The target is the cytochrome c domain-containing protein from Acidiferrobacter sp. SPIII_3.

Target sequence: MAPPVAAPGQSANPKLVAAGRKLFMGGKIADHLPACMACHGATGRGLLPWFPRLAGQHQAYVIAQLQAFKDKTRTNDPHAIMRTVAGKLSTAQMTALAAYVHTL

Starting nanobody, numbered sequentially: EVQLVESGGGLVQPGGSLRLSCTTSTSISSLLSIGWYRQAPGKQRELVASILRGGSTNYADSMKGRFTISRDNARNTVFLEMNNLTTEDTAVYYCNALYLSPRRGLLDYWGQGTQVTVSS

Computed backbone of the complex, before any changes:
Amino acid sequence: MAPPVAAPGQSANPKLVAAGRKLFMGGKIADHLPACMACHGATGRGLLPWFPRLAGQHQAYVIAQLQAFKDKTRTNDPHAIMRTVAGKLSTAQMTALAAYVHTL
Amino acid sequence: EVQLVESGGGLVQPGGSLRLSCTTSTSISSLLSIGWYRQAPGKQRELVASILRGGSTNYADSMKGRFTISRDNARNTVFLEMNNLTTEDTAVYYCNALYLSPRRGLLDYWGQGTQVTVSS
């Protein structure tokens, strides 16, 4: 078995995880950002066919995909749903969301 | 413009039940999602339950088994049946709709909210 590898800052950033949870569960009304769980489920397990599982996903992958939606280099989302959502996210919010969904 | 009107809130004792209603000005089948959020004093607004286009439902873990979301498409109405209420359920409950606009992207709409107070 491979030895565990501790990612720098992953376990030491509970404020970041809490910020991500806040956005995941409630969105941000001022920015018209919907709750992520409204589509991806309360535990991030997704809902076929449009809303893939996020639970446990690697943080760097989540950040990269959100950035790709925002930059429109990833465009396979039906009706531009995730491009619209990602367009409303800052890099800090993407980082927070990635931290939270990793814990699911 | 989608208008949402909630009703059914009120004061109830612990262990009690309430049924919330949300009537929409547009066809529910034309929405991506419709559901309920709540906001307790000093806390952020959080999803309680939602119905996606196609009928799939989603619930926050803390409502599991106690709350039921349903819809009546013919009456453009969504319901939240809340059973076995506790003081932790005290909040303003908001109806929310998500709409996919061909020209404007993903849009959100909110009702005015209805107060639910669980107190002995």

Every structure and outcome described here was computed rather than measured.

The first candidate carried R53S, L100P and D108S. The binder's Arg53, in CDR2, had grazed target Trp50, while in CDR3 Leu100 lay against target His79 and Ile81 and Asp108 hydrogen-bonded to target His32. Predicted binding was weaker, so the starting design remained the reference, the best so far. Pro100 kept only His79, and Ser108 merely brushed target Pro34. Losing both a nonpolar contact and a hydrogen bond probably hurt.

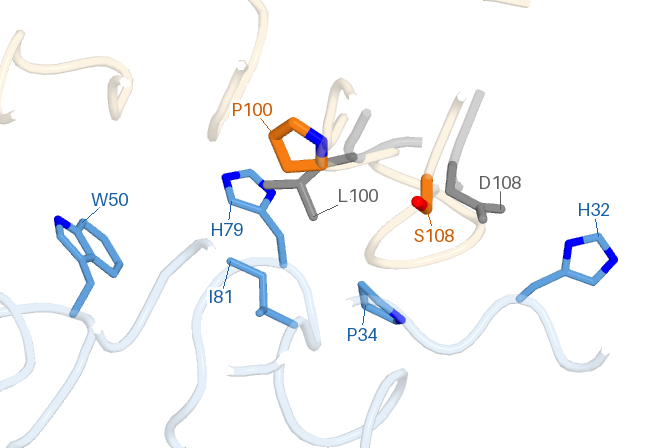
L100P and D108S near target His32, His79 and Ile81, with old side chains gray, new ones orange and target residues blue. Each close-up shows one of several predicted models, with close polar atoms joined by dashes; the text goes by what most predictions agree on, which may be fewer bonds.

Next came L52G and G105S. Leu52 in CDR2 had rested against target Cys39, Leu47 and Phe51, and Gly105 in CDR3 skimmed target Thr84. The predicted loss was large. No reliable complex emerged, perhaps because glycine left that hydrophobic patch uncovered.

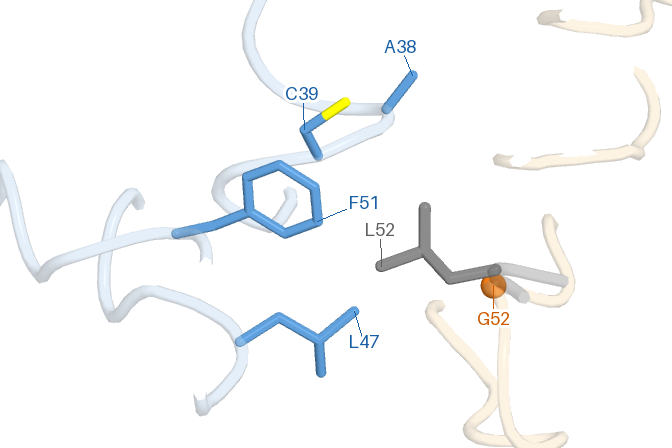
L52G beside target Cys39, Leu47 and Phe51.

S56L, Y59V and L98M altered Ser56, which touched target Leu47; Tyr59, which grazed target Ala42; and Leu98, which met target Pro34. This candidate was far inferior by the score. Its placement was uncertain, leaving no contacts to explain the result.

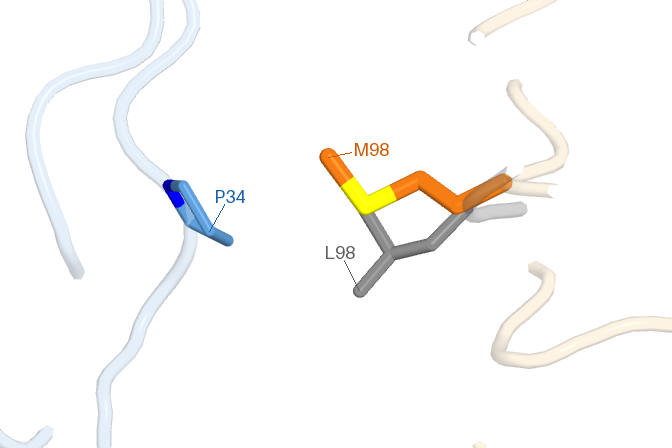
L98M beside target Pro34.

L52E, S56A and Y59V all fell in CDR2, where the old residues faced target Cys39, Ala42, Leu47 and Phe51. Predicted binding was much weaker. The model found no dependable arrangement, and a charged glutamate plausibly suited the hydrophobic patch no better than glycine.

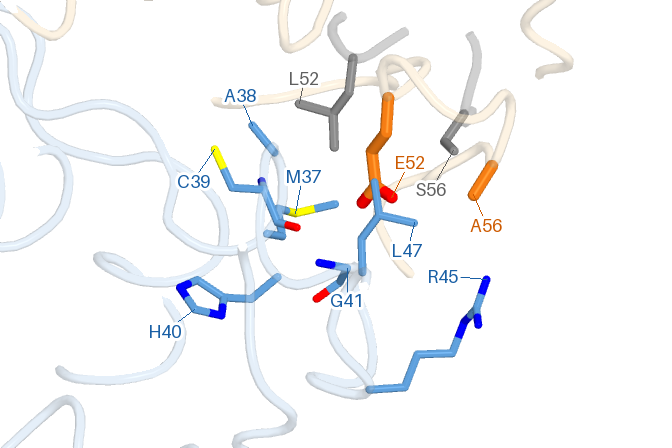
L52E and S56A near target Ala38, Cys39 and Leu47.

S50V and Y59K replaced CDR2's Ser50, which hydrogen-bonded to the backbone of target Ala38, and Tyr59, at the edge of target Ala42. The pair brought a predicted gain and entered the reference. Val50 sat against Ala38, whose backbone now bonded to the binder's Asn58, while Lys59 only skimmed target Met37 and Ala42. Valine may have added nonpolar contact while Asn58 kept the backbone satisfied, though neither substitution was tested alone.

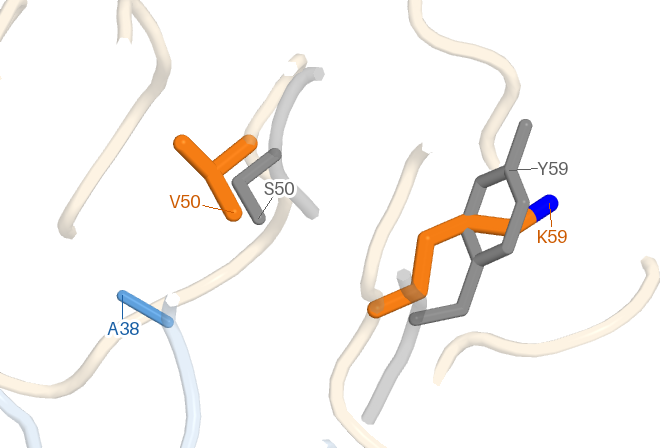
S50V and Y59K with target Ala38.

The next candidate combined L32F, G105S and L106Y. Leu32 in CDR1 had touched target Ile81, while Leu106 and, faintly, Gly105 met target Thr84. Predicted binding was stronger, and all three were carried forward. Phe32 reached target Cys39, Phe51 and Ile81. Tyr106 hydrogen-bonded to the target's His32 backbone and contacted its Pro34, Thr84, Val85 and Lys88, while Ser105 stayed peripheral. The aromatic rings probably covered surface that leucine could not.

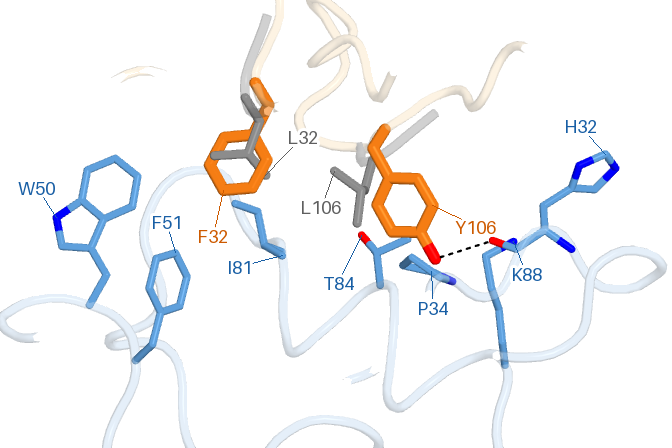
L106Y and L32F among target His32, Pro34, Phe51 and Ile81.

S56V and Y99L changed Ser56, adjoining target Leu47, and CDR3's Tyr99, which had no persistent target contact. Superior by the score, this candidate became the reference. Val56 offered Leu47 a nonpolar partner, and Leu99 stayed out of contact. The binder's Ser105 gained hydrogen bonds to the backbone of target His79 and Ala80, so a better hydrophobic match, a resettled CDR3 or both may have helped.

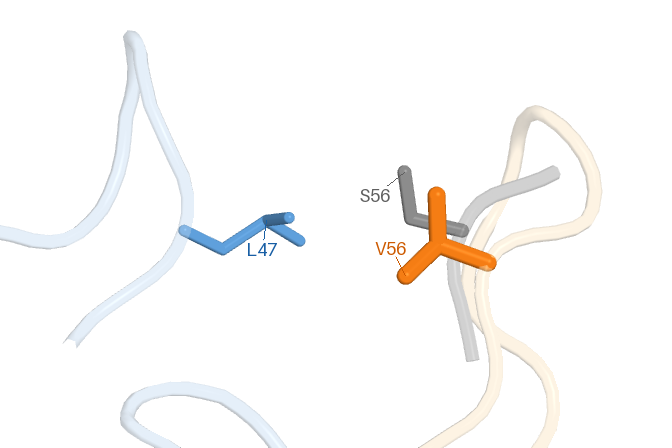
S56V beside target Leu47.

L100F and S105D followed. Leu100 had contacted target His79 and Ile81, and Ser105 bonded to the target backbone from His79 to Ile81. The result was a predicted loss. Phe100 retained leucine's partners, but Asp105 only grazed target Thr84. Aspartate lacks serine's donor hydroxyl, which may explain the missing bonds.

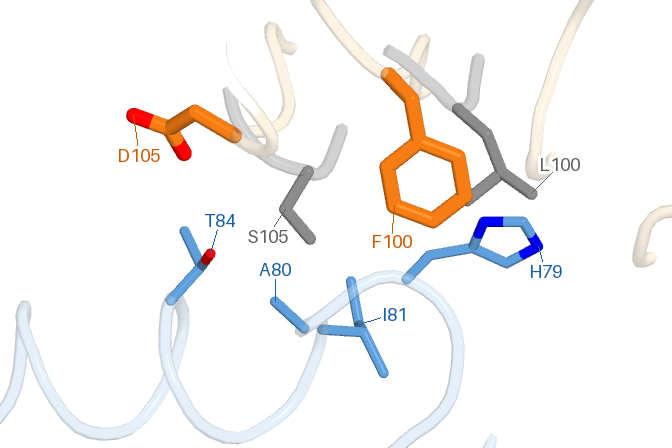
S105D and L100F near target His79, Ala80, Ile81 and Thr84.

N58L and Y106E replaced two residues that hydrogen-bonded to the target backbone, Asn58 at Ala38 and Tyr106 at His32. Predicted binding was far weaker. The binder could not be placed reliably, possibly because leucine's side chain cannot hydrogen-bond and glutamate offers neither a ring nor a donor.

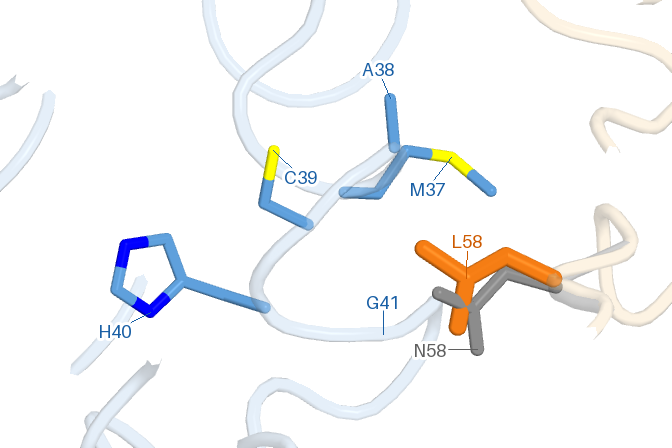
N58L, laid onto the reference pose, near target Met37, Ala38 and Cys39.

L100F was then paired with Y106L. Leu100 had adjoined target His79 and Ile81, and Tyr106 engaged target His32, Pro34 and Thr84. The candidate was inferior by the score. Phe100 met Ile81 and Thr84, while Leu106 touched target Pro34 and Lys88 without bonding to His32. That absence, along with Ser105's lost bonds to His79 and Ala80, likely contributed.

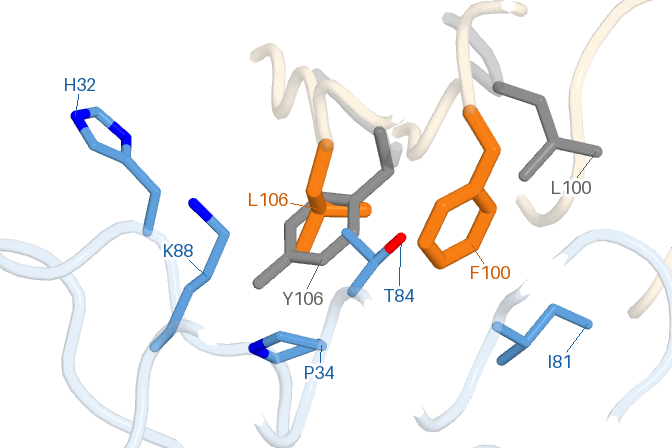
Y106L and L100F near target His32, Pro34 and Ile81, with the old binder laid onto the new pose.

L100Y with Y106L changed the same two residues, facing the same target partners. This time the predicted loss was large. Tyr100 touched only target His79 and Leu106 only target Ile81, and the same Ser105 bonds disappeared. Since only a hydroxyl separated this candidate from the previous one, added polarity at binder position 100 seemed unwelcome.

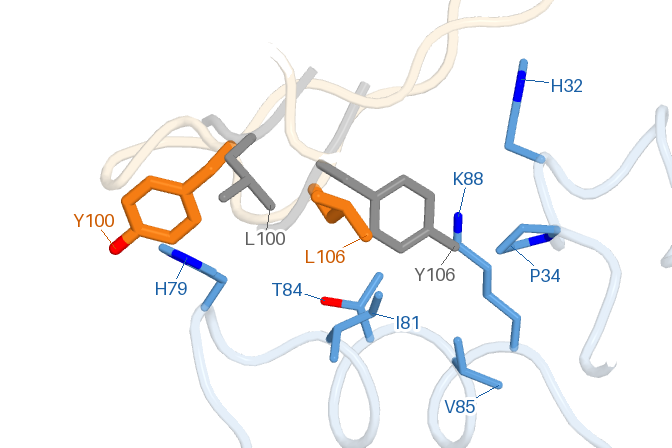
Y106L and L100Y near target His32, His79 and Ile81.

F32L and R104N replaced Phe32, nestled against target Phe51 and Ile81, and CDR3's Arg104, which brushed target Thr84. Predicted binding weakened. Leu32 kept Ile81 alone, Asn104 skimmed target His79, and Ser105 again lost bonds. Leucine probably lacked the reach to span both hydrophobic partners.

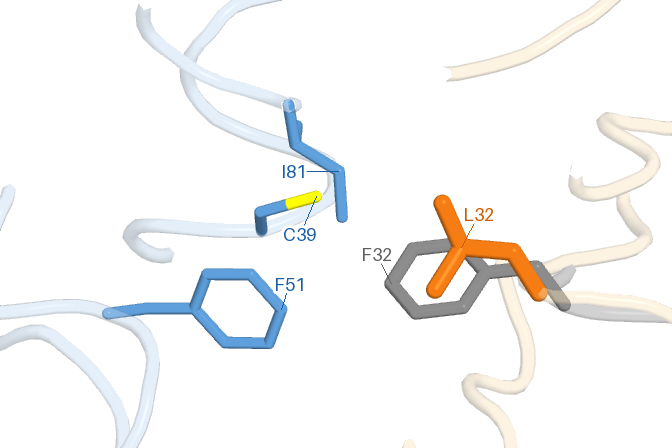
F32L beside target Cys39, Phe51 and Ile81.

Y106L and D108S altered both hydrogen-bonding partners of target His32, Tyr106 at its backbone and Asp108 at its side chain. A large predicted loss followed. Leu106 lay against target Pro34 and Ile81, and Ser108 made no lasting contact, suggesting that nonpolar contact could not replace the bonds to His32.

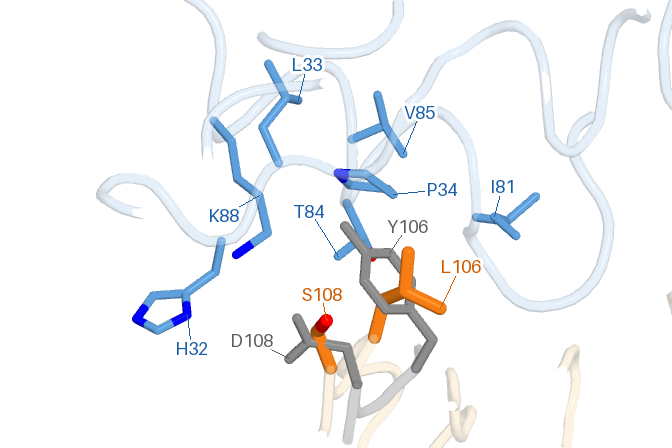
Y106L and D108S around target His32, Pro34 and Ile81.

V50S and Y106L restored two starting residues, replacing Val50 against target Ala38 and Tyr106 against target His32, Pro34 and Thr84. The candidate proved far inferior by the score. Ser50 regained its Ala38 bond, and Leu106 made a backbone hydrogen bond with target Lys88. These apparently did not make up for valine's nonpolar contact and tyrosine's bond to His32.

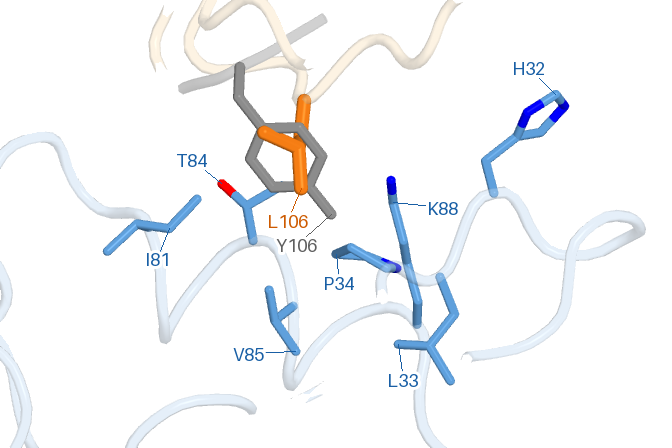
Y106L among target His32, Pro34, Thr84 and Lys88.

F32Y, V56P and Y106F came together. Phe32 had touched target Phe51 and Ile81, Val56 met target Leu47, and Tyr106 bonded to target His32. Predicted binding was weaker. Tyr32 lost Phe51, Pro56 kept Leu47, and Phe106 made broad contact but had no hydroxyl for His32. Ser105's backbone bonds also vanished, so rings alone were probably insufficient.

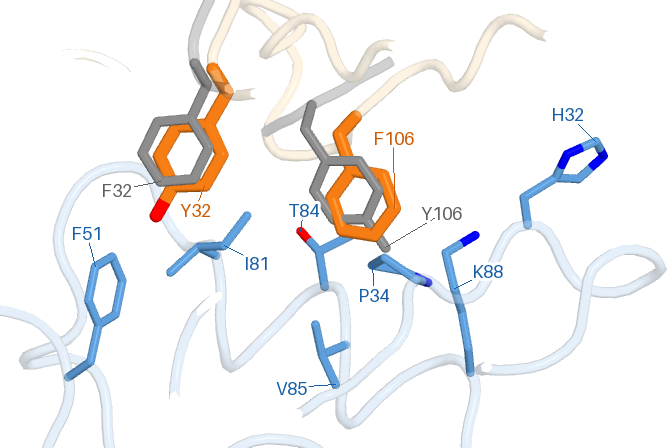
Y106F and F32Y near target His32, Pro34, Phe51 and Ile81.

F32T and D108Y exchanged the ring beside target Phe51 and Ile81 and the aspartate bonded to target His32. They gave a large predicted loss. Thr32 fell out of steady contact, presumably being too short, while Tyr108 leaned on target His32 and Pro34 without the hydrogen bond.

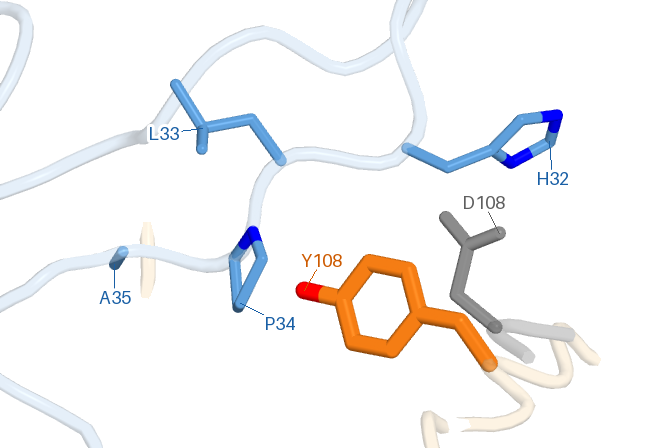
D108Y beside target His32 and Pro34.

V50S and L100N put polar side chains where Val50 had met target Ala38 and Leu100 had met target His79 and Ile81. Predicted binding was much weaker. No trustworthy complex was obtained, consistent with a preference for nonpolar residues at one or both sites.

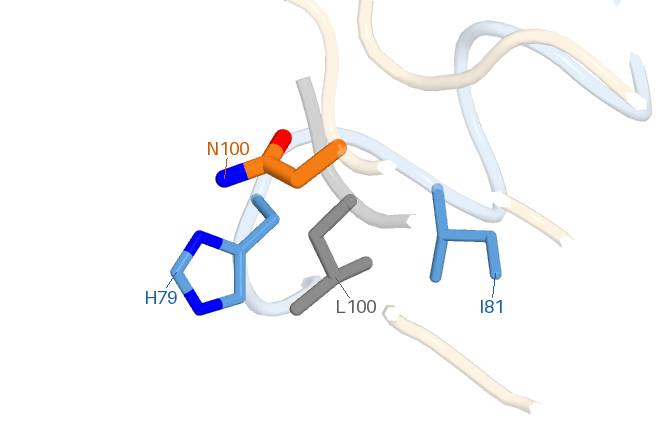
L100N beside target His79 and Ile81.

F32I, K59Y and S105G changed Phe32, against target Phe51 and Ile81; Lys59, skimming target Met37 and Ala42; and Ser105, bonded to the target backbone from His79 to Ile81. By the score, this candidate was far inferior. Ile32 kept only Ile81, Tyr59 stayed peripheral, and Gly105 made only glancing contact. Removing both the ring and the hydroxyl was the likely cause.

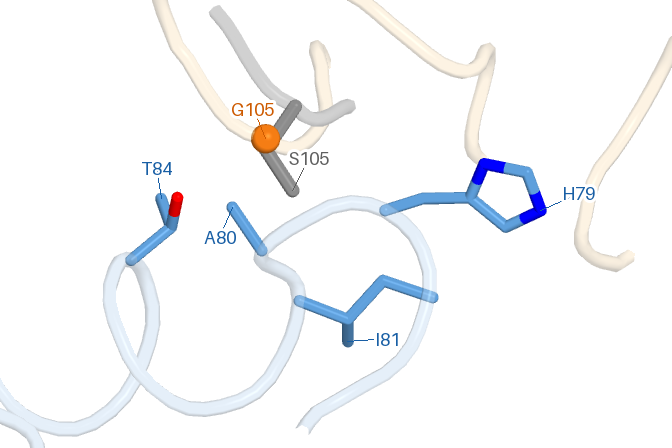
S105G near target His79, Ala80, Ile81 and Thr84.

L52V, R104M and D108Y replaced Leu52, by now only loosely touching the patch around target Phe51; Arg104, grazing target Thr84; and Asp108, bonded to target His32. The predicted loss was large. Val52 met Phe51, Met104 reached target His79 and Ala80, and Tyr108 covered target His32, Leu33 and Pro34. These contacts seemingly could not offset the hydrogen bonds lost at His32 and between binder Ser105 and target Ile81.

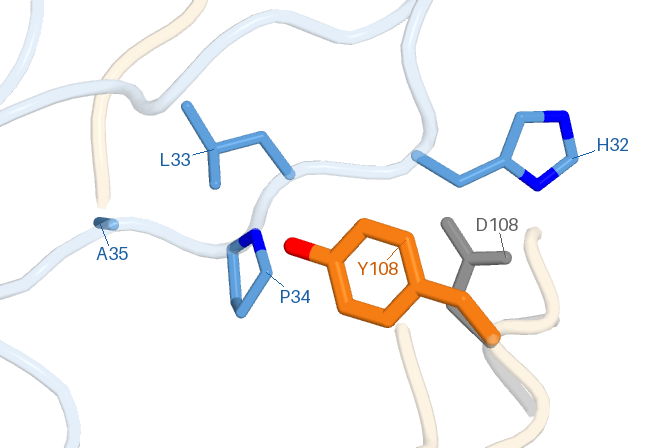
D108Y near target His32, Leu33 and Pro34.

The best design overall was the reference carrying L32F, S50V, S56V, Y59K, Y99L, G105S and L106Y. Its predicted binding was far stronger than the starting design's, and its interface was modelled with confidence.

Final sequence: EVQLVESGGGLVQPGGSLRLSCTTSTSISSLFSIGWYRQAPGKQRELVAVILRGGVTNKADSMKGRFTISRDNARNTVFLEMNNLTTEDTAVYYCNALLLSPRRSYLDYWGQGTQVTVSS

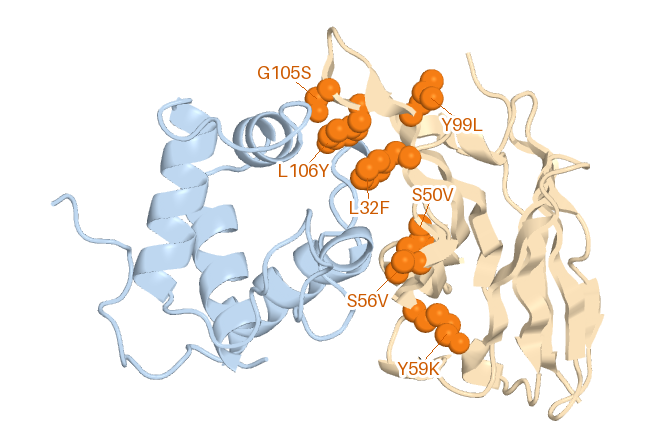
The final complex, with the target pale blue, the binder pale orange and side chains that differ from the start as orange spheres.

For this target, the predictions favor nonpolar contact combined with well-placed hydrogen bonds, although grouped substitutions leave individual preferences uncertain. On the nonpolar side, they favor binder Phe32 against target Phe51 and Ile81, valines at 50 and 56 against target Ala38 and Leu47, and leucines at 52, 98 and 100. For hydrogen bonds, they favor binder Tyr106 and Asp108 at target His32, Asn58 at the target's Ala38 backbone, and Ser105 along its backbone from His79 to Ile81. The binder's framework residues Tyr37, Gln44 to Leu47 and Trp110 also carried the interface but were never varied. The predictions disfavor shrinking binder position 32, putting glycine or glutamate at 52, making 100 polar, and trading those hydrogen bonds for extra surface contact.